Researcher: Which surface of the bacterial periplasmic mercury ion-binding protein does this nanobody cover?

The target sequence is: MKKLFAALALAAVAPAWAAMQTVTLSVPGMTCETCPITVKHALSKVDGVSKTEVSFEKRQAVVTFDDAKTSVQKLIKATEDAGYPSSVKH

The starting nanobody is: QWQLVESGGGLVQAGGSLRLSCTASGFTFSTYLMGWYRQTAGNEREWVAFIMGDDGPIYADSVKGRFTISRDNAKNTVYLQMNSLKPEDTAVYYCAAYEYNPRRPIYELRYWGQGTPVTVSS

The two are predicted to dock like this:
Amino acid sequence: MKKLFAALALAAVAPAWAAMQTVTLSVPGMTCETCPITVKHALSKVDGVSKTEVSFEKRQAVVTFDDAKTSVQKLIKATEDAGYPSSVKH
Amino acid sequence: QWQLVESGGGLVQAGGSLRLSCTASGFTFSTYLMGWYRQTAGNEREWVAFIMGDDGPIYADSVKGRFTISRDNAKNTVYLQMNSLKPEDTAVYYCAAYEYNPRRPIYELRYWGQGTPVTVSS
Repeated sequence: MKKLFAALALAAVAPAWAAMQTVTLSVPGMTCETCPITVKHALSKVDGVSKTEVSFEKRQAVVTFDDAKTSVQKLIKATEDAGYPSSVKH
Repeated sequence: QWQLVESGGGLVQAGGSLRLSCTASGFTFSTYLMGWYRQTAGNEREWVAFIMGDDGPIYADSVKGRFTISRDNAKNTVYLQMNSLKPEDTAVYYCAAYEYNPRRPIYELRYWGQGTPVTVSS
């Protein structure tokens, strides 16, 4: 028969790779000038994290990560295990 | 015994650049958190930048995008490249080494230099 157009649509998809996400975590326990270093190291060791920017002044960490490799919950646990409980800032 | 010696300070016009160096001796440089802080007369010290041996330096918000910290463990030296300098950056800049205390757990100031003055004229 005639029209076989439809067959292609599929390749569709590599949606997962476009999964780099950015989250801002509030880290109120960063009360010392070197505390941000500990937080940065804890987050940077998580597999799938590509960028960590920590602000002492704002008590926050901005984390860019591959959500196929890790999750916000794992990032929060990493800071918690380092002694710096955190939460998502909206 | 231990020593941190800063150099590279001086007078520069606003918008200019300076590169500070700090050379360490008398301790195992590669295992320390290294950093710069600055102080103006009559004020508390202000931290500027920290660098561990891994990647990922941390900057104070006031210098982010203008200053770059780096280290060379083979030369026991830490650097601060200061670009787009402003009169507000005028201070004495101090090199510092911090040791991790697992009991507290924080990095604590262990060694510091004599400071190198930086003046940025408007």

Modeller: It covers one face of a helix, from target Thr34 through Ile37 to Lys40 and His41, along with the preceding loop carrying Cys32 and Glu33. Numbering is sequential along each chain and follows no antibody scheme. All structures here are predicted, and the binding outcomes are computed from them rather than measured.

Researcher: What does Y98F in CDR3 do?

Modeller: Predicted binding is essentially unchanged. Binder Tyr98 hydrogen-bonds to target Glu33 and rests against Thr34. Phenylalanine lacks the hydroxyl and keeps only the Thr34 contact, suggesting that the hydrogen bond adds little in this setting. The starting design remains the current lead.

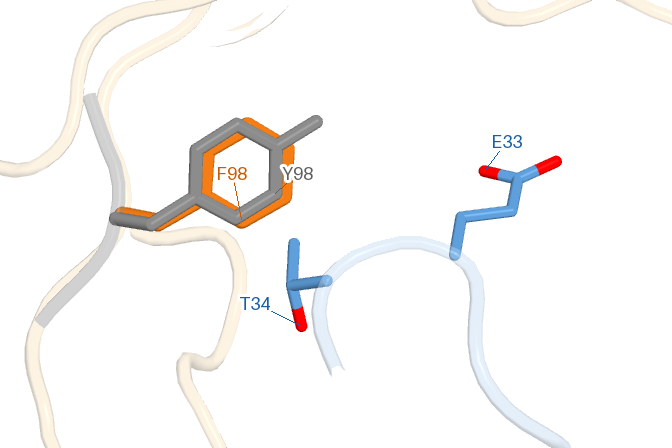
Y98F beside target Glu33 and Thr34, with the old side chain gray, the new one orange and target residues blue. Here and below, any dashes link polar atoms that lie close in one sampled model; the text follows the consensus of the predictions, so the two can differ.

Researcher: And I106R, further along that loop?

Modeller: Predicted binding is improved, and this mutant becomes the current lead. Arginine touches target Cys32 just as isoleucine does, while binder Asp61 loses its hydrogen bond to target Ser55. These contacts don't explain the gain.

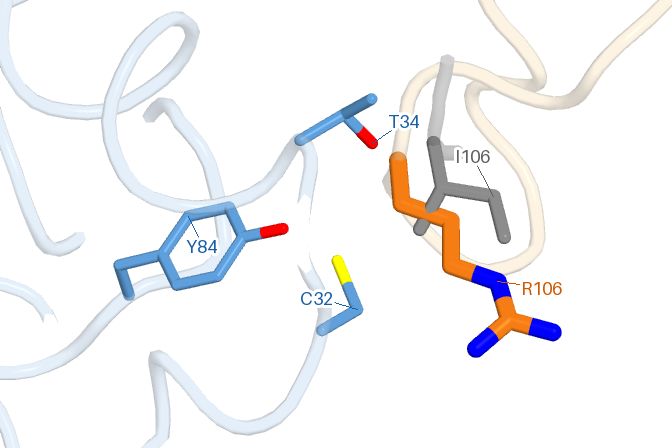
I106R with target Cys32, Thr34 and Tyr84.

Researcher: How does G56I/I58D in CDR2 fare?

Modeller: It is expected to be a much stronger binder, and both edits are carried forward. Binder Gly56 only grazes target Lys40, whereas Ile56 reaches His41 and Lys45. Binder Ile58 lies against target Pro36, Ile37 and Lys40; Asp58 keeps the Lys40 contact and makes a salt bridge there.

The pose also shifts. Binder Tyr37 and Asp54 gain hydrogen bonds to target Glu33 and His41 respectively, and binder Met52 meets target Ile37. Meanwhile, Glu33 loses its salt bridge to binder Arg45 and its contacts with Trp47 and Phe50. Filling empty space and pairing opposite charges plausibly both help, but this mutant cannot separate them.

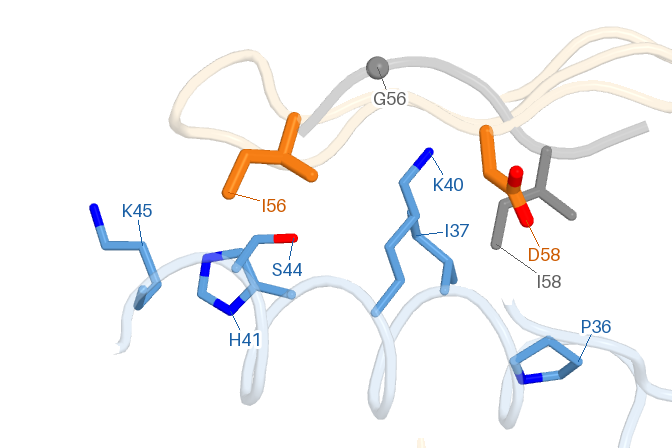
G56I/I58D with target Pro36, Ile37, Lys40, His41, Ser44 and Lys45.

Researcher: What about L33W/I56Q?

Modeller: Predicted binding is sharply reduced, so neither edit is kept. In the current lead, CDR1 Leu33 sits against target Thr34 and Ile37, and binder Ile56 against His41 and Lys45. The mutant cannot be placed reliably on the target. Tryptophan may be too bulky, or glutamine too polar, but their effects are entangled.

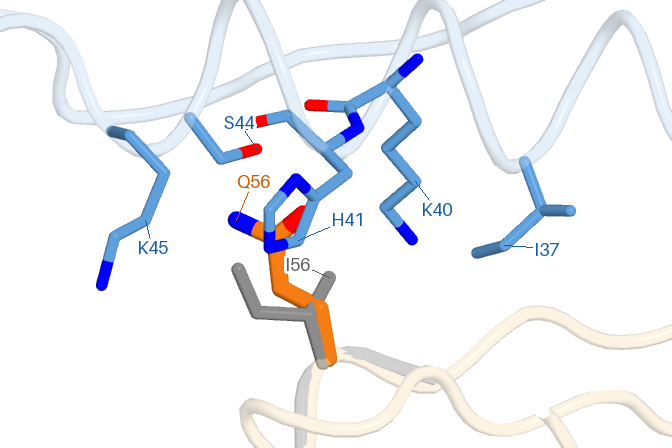
I56Q laid onto the earlier design's pose, near target Lys40, His41, Ser44 and Lys45.

Researcher: What happens with F50Y/D58P, both in CDR2?

Modeller: This mutant is expected to be a far weaker binder and is set aside. Binder Phe50 covers target Thr34 and Ile37, and Asp58 pairs with target Lys40; after the edits, no dependable complex emerges. Proline removes the charge and restricts the backbone, while tyrosine brings a hydroxyl to a largely nonpolar contact. Either could be responsible.

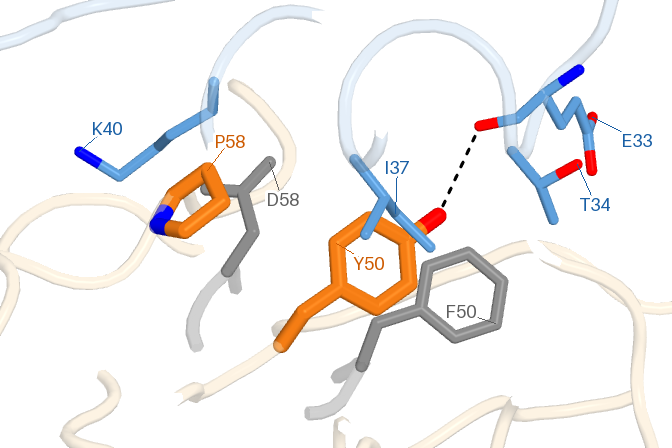
F50Y/D58P with target Glu33, Thr34, Ile37 and Lys40.

Researcher: And P57T in the same loop?

Modeller: Predicted binding stays about the same, and proline remains. Binder residue 57 hydrogen-bonds to target Lys40 through its backbone, which threonine can do too. Binder Ile56 loses touch with target Lys45 at no evident cost.

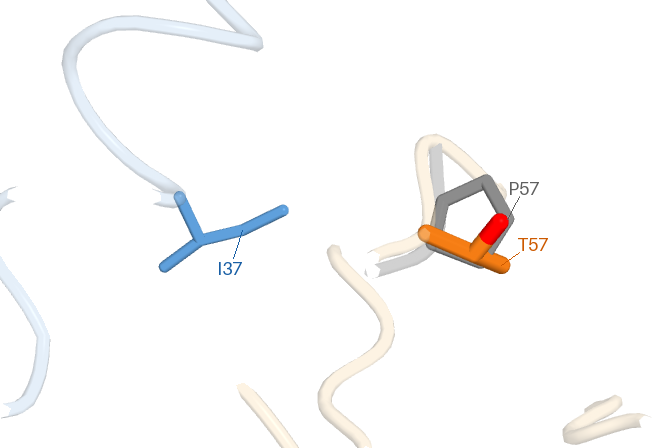
P57T near target Ile37.

Researcher: What does Y107R do in CDR3?

Modeller: It greatly reduces predicted binding, so tyrosine stays. Binder Tyr107 lies against target Thr34 and shares a backbone hydrogen bond with it. The arginine mutant has no trustworthy pose from which to read contacts. A flexible, charged side chain may fail to hold this stretch of loop in place as the ring does.

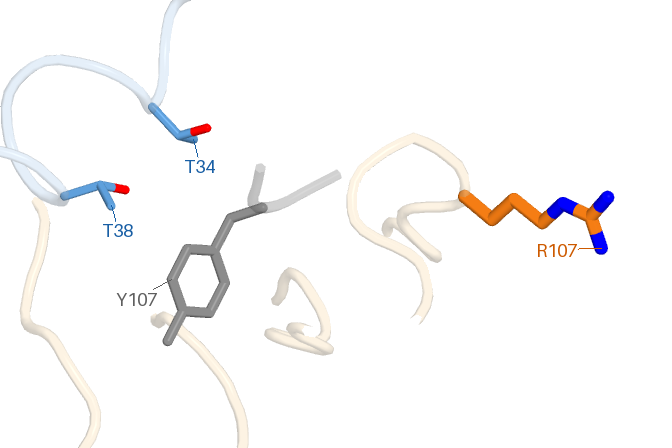
Y107R laid onto the earlier design's pose, beside target Thr34 and Thr38.

Researcher: How about M52D in CDR2?

Modeller: Predicted binding is effectively unchanged, and the current lead stands. Binder Met52 touches target Ile37 and His41; aspartate gives up Ile37 but stays against His41 and hydrogen-bonds to it. Binder Asp54 loses its own bond to that histidine, Ile56 trades target Lys45 for Lys40, and binder Pro105 gains a backbone hydrogen bond to target Tyr84. The gains and losses may cancel.

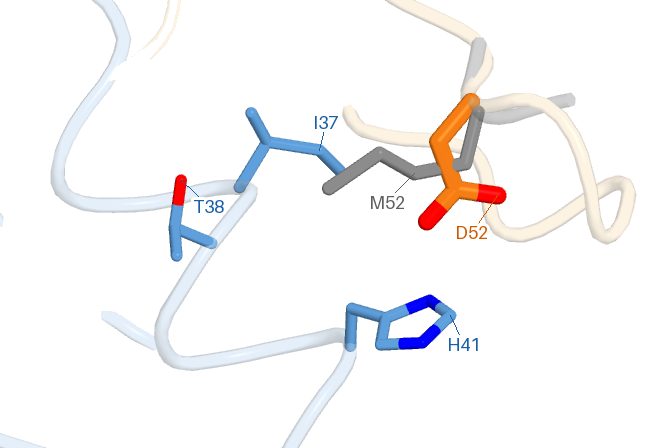
M52D with target Ile37, Thr38 and His41.

Researcher: And M52T at that position?

Modeller: This mutant is expected to be a stronger binder and becomes the current lead. Threonine retains methionine's contacts with target Ile37 and His41. Binder Ile56 moves from target Lys45 to Ser44, and the bond from binder Pro105 to target Tyr84 appears again. Since M52D also has that bond, it is unlikely to explain the gain alone. Perhaps a compact residue that still reaches Ile37 fits best.

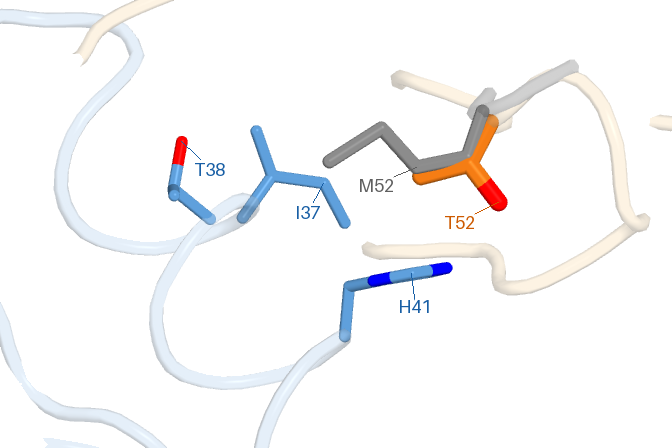
M52T with target Ile37, Thr38 and His41.

Researcher: What comes of L33F in CDR1?

Modeller: Predicted binding falls steeply, so leucine is retained. Binder Leu33 contacts target Thr34 and Ile37, but phenylalanine meets His41 instead. Target Glu33 loses its hydrogen bond to binder Tyr98, though it gains contact with Trp47. The ring seems not to fit leucine's space, which is consistent with the mutant containing L33W.

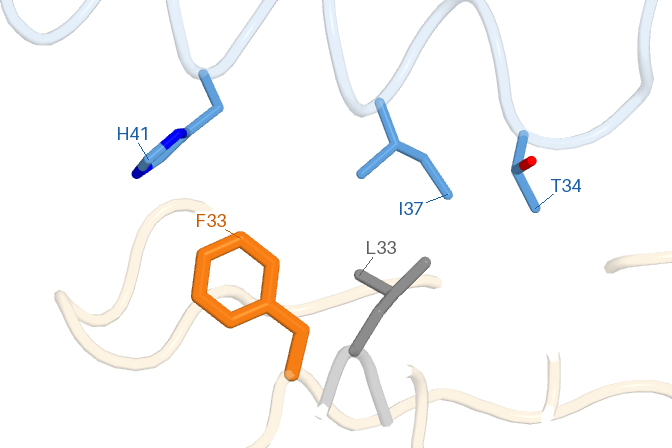
L33F with target Thr34, Ile37 and His41.

Researcher: And the CDR2 pair F50D/I56Y?

Modeller: It is expected to be a much weaker binder, and neither edit is adopted. Where binder Phe50 covers target Thr34 and Ile37, aspartate hardly reaches Ile37. Binder Tyr56 keeps isoleucine's contacts with target His41 and Ser44 but exchanges Lys40 for Lys45.

Binder Leu33 also parts from target Thr34, Thr52 from Ile37, and Pro57 loses its bond to Lys40. New contacts from binder Pro105 to target Tyr84 and from Tyr107 to Ile37 don't compensate. Placing a charge beside nonpolar Ile37 is a plausible cause, though the tyrosine may contribute.

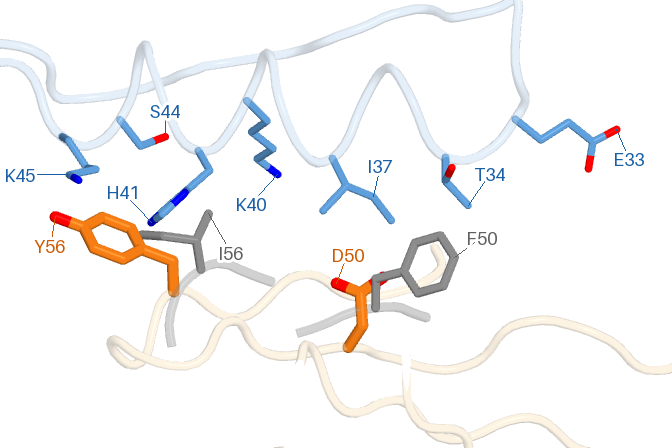
F50D/I56Y with target Thr34, Ile37, Lys40, His41, Ser44 and Lys45.

Researcher: What does D54T change in that loop?

Modeller: Predicted binding is reduced, so aspartate stays. Binder Asp54 rests against target His41, hydrogen-bonds to it and forms a salt bridge with Lys45. Neutral threonine preserves only the hydrogen bond, suggesting that the charge pairing or the closer fit matters.

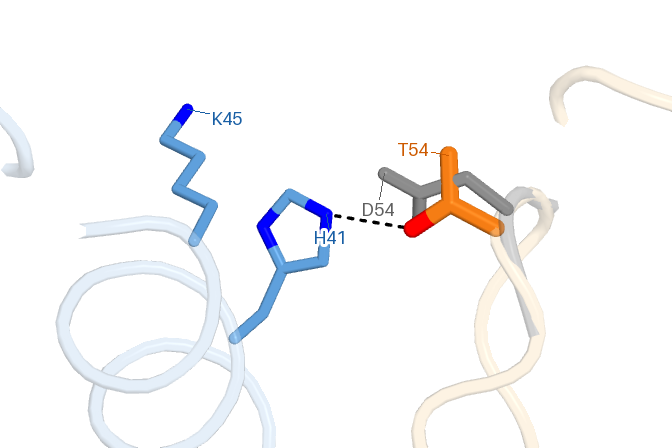
D54T with target His41 and Lys45.

Researcher: How does Y100W in CDR3 compare?

Modeller: There is no real change in predicted binding, and the edit is not kept. Binder Tyr100 just brushes target Ala82, while the larger tryptophan settles against Thr38. An added contact is not necessarily a useful one.

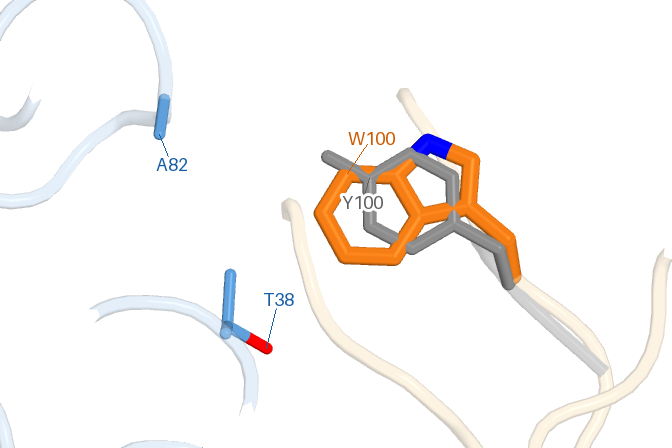
Y100W with target Thr38 and Ala82.

Researcher: What about Y98R nearby?

Modeller: Predicted binding is severely reduced, and tyrosine remains. In the current lead, binder Tyr98 touches target Glu33 and Thr34 and hydrogen-bonds to the glutamate. Arginine might look like a natural partner for that acid, yet the mutant finds no reliable docking position. Given that the starting design tolerates Y98F, the aromatic ring probably matters more than the polar tip.

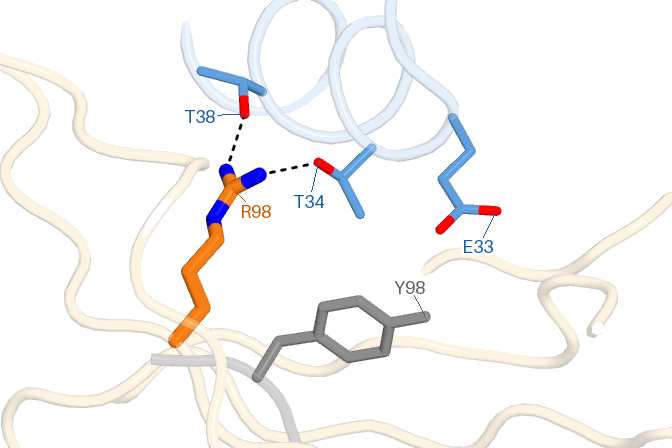
Y98R with target Glu33, Thr34 and Thr38.

Researcher: And D58F, back in CDR2?

Modeller: A far weaker binder is expected, so Asp58 stays. Phenylalanine spreads over target Pro36, Ile37 and Lys40, much like the original isoleucine, but cannot form aspartate's salt bridge to Lys40. Binder Leu33, Thr52 and Ile56 also lose contact with target Thr34, Ile37 and Ser44 respectively. This single edit suggests that a small acid suits the site better than hydrophobic bulk.

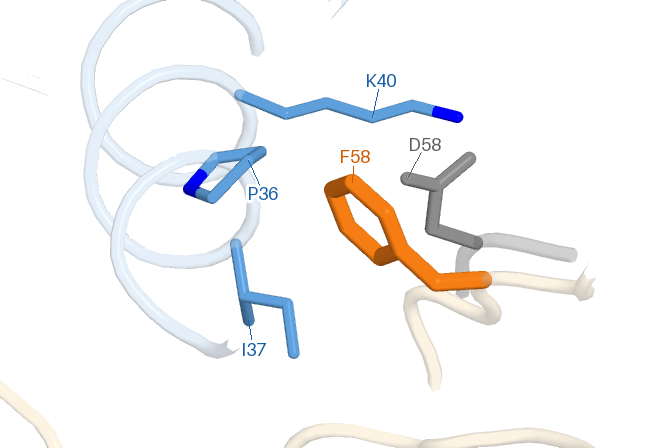
D58F with target Pro36, Ile37 and Lys40.

Researcher: What is the effect of I56V?

Modeller: Predicted binding holds level, and the current lead keeps isoleucine. Valine is a carbon smaller but similarly branched, and it touches the same target residues, Lys40, His41 and Ser44. That extra carbon appears dispensable.

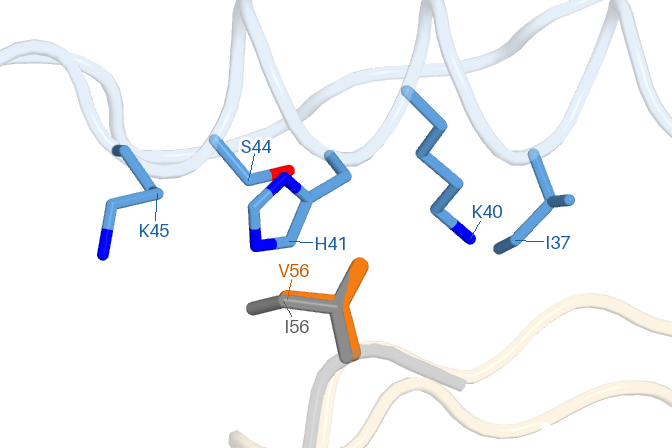
I56V with target Ile37, Lys40, His41, Ser44 and Lys45.

Researcher: How does T52L/Y107L fare, spanning CDR2 and CDR3?

Modeller: Predicted binding is greatly reduced, and both edits are dropped. Binder Thr52 contacts target Ile37 and His41, and Tyr107 holds target Thr34, but the mutant's placement is too uncertain for comparison. Losing the ring would fit the Y107R result, although leucine at position 52 could also be at fault.

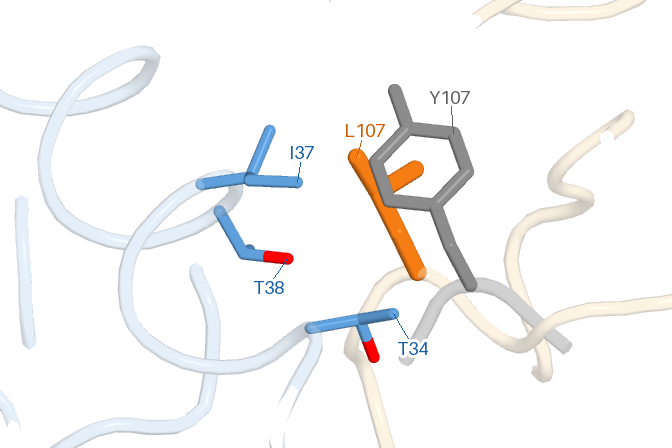
Y107L with target Thr34, Ile37 and Thr38.

Researcher: What does P57T do now that binder Thr52 is present?

Modeller: Again, predicted binding is about unchanged, and proline stays. The backbone hydrogen bond to target Lys40 persists with either residue, so this side chain seems to matter little in both backgrounds.

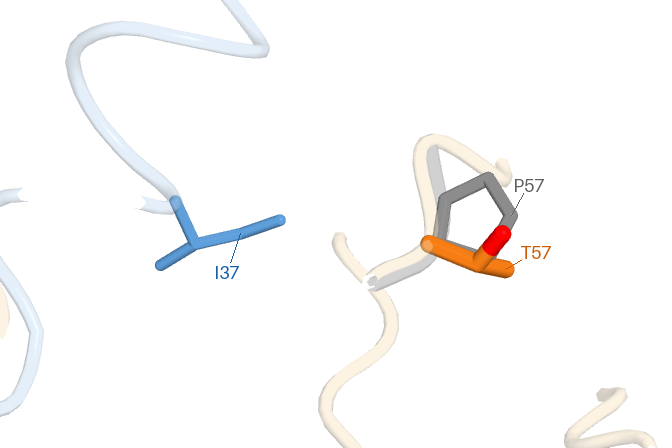
P57T beside target Ile37.

Researcher: Which design ranks highest overall?

Modeller: The one carrying M52T/G56I/I58D/I106R. It is expected to be a much stronger binder than the starting design, and its interface is predicted with confidence.

Its sequence is: QWQLVESGGGLVQAGGSLRLSCTASGFTFSTYLMGWYRQTAGNEREWVAFITGDDIPDYADSVKGRFTISRDNAKNTVYLQMNSLKPEDTAVYYCAAYEYNPRRPRYELRYWGQGTPVTVSS

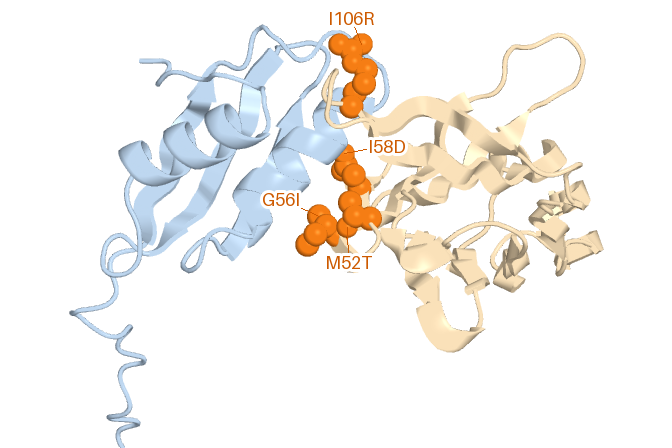
The whole final complex, with the target pale blue, the binder pale orange and side chains that differ from the start as orange spheres.

Researcher: So what does this target want from a binder?

Modeller: The predictions favor nonpolar and aromatic side chains around target Thr34 and Ile37, supplied by binder Leu33, Phe50, Tyr98 and Tyr107. Further along the helix they favor acids facing the lysines, with binder Asp58 at target Lys40 and binder Asp54 at His41 and Lys45. Compact threonine suits binder position 52, and either isoleucine or valine serves at 56. Arginine is preferred to isoleucine at 106 for unclear reasons, while 57 tolerates threonine and 100 tolerates tryptophan.

They disfavor an aromatic ring at binder position 33, arginine in place of the rings at 98 or 107, and removing the acid at 54 or 58. Changing Phe50 also looks risky, though that evidence comes only from paired edits.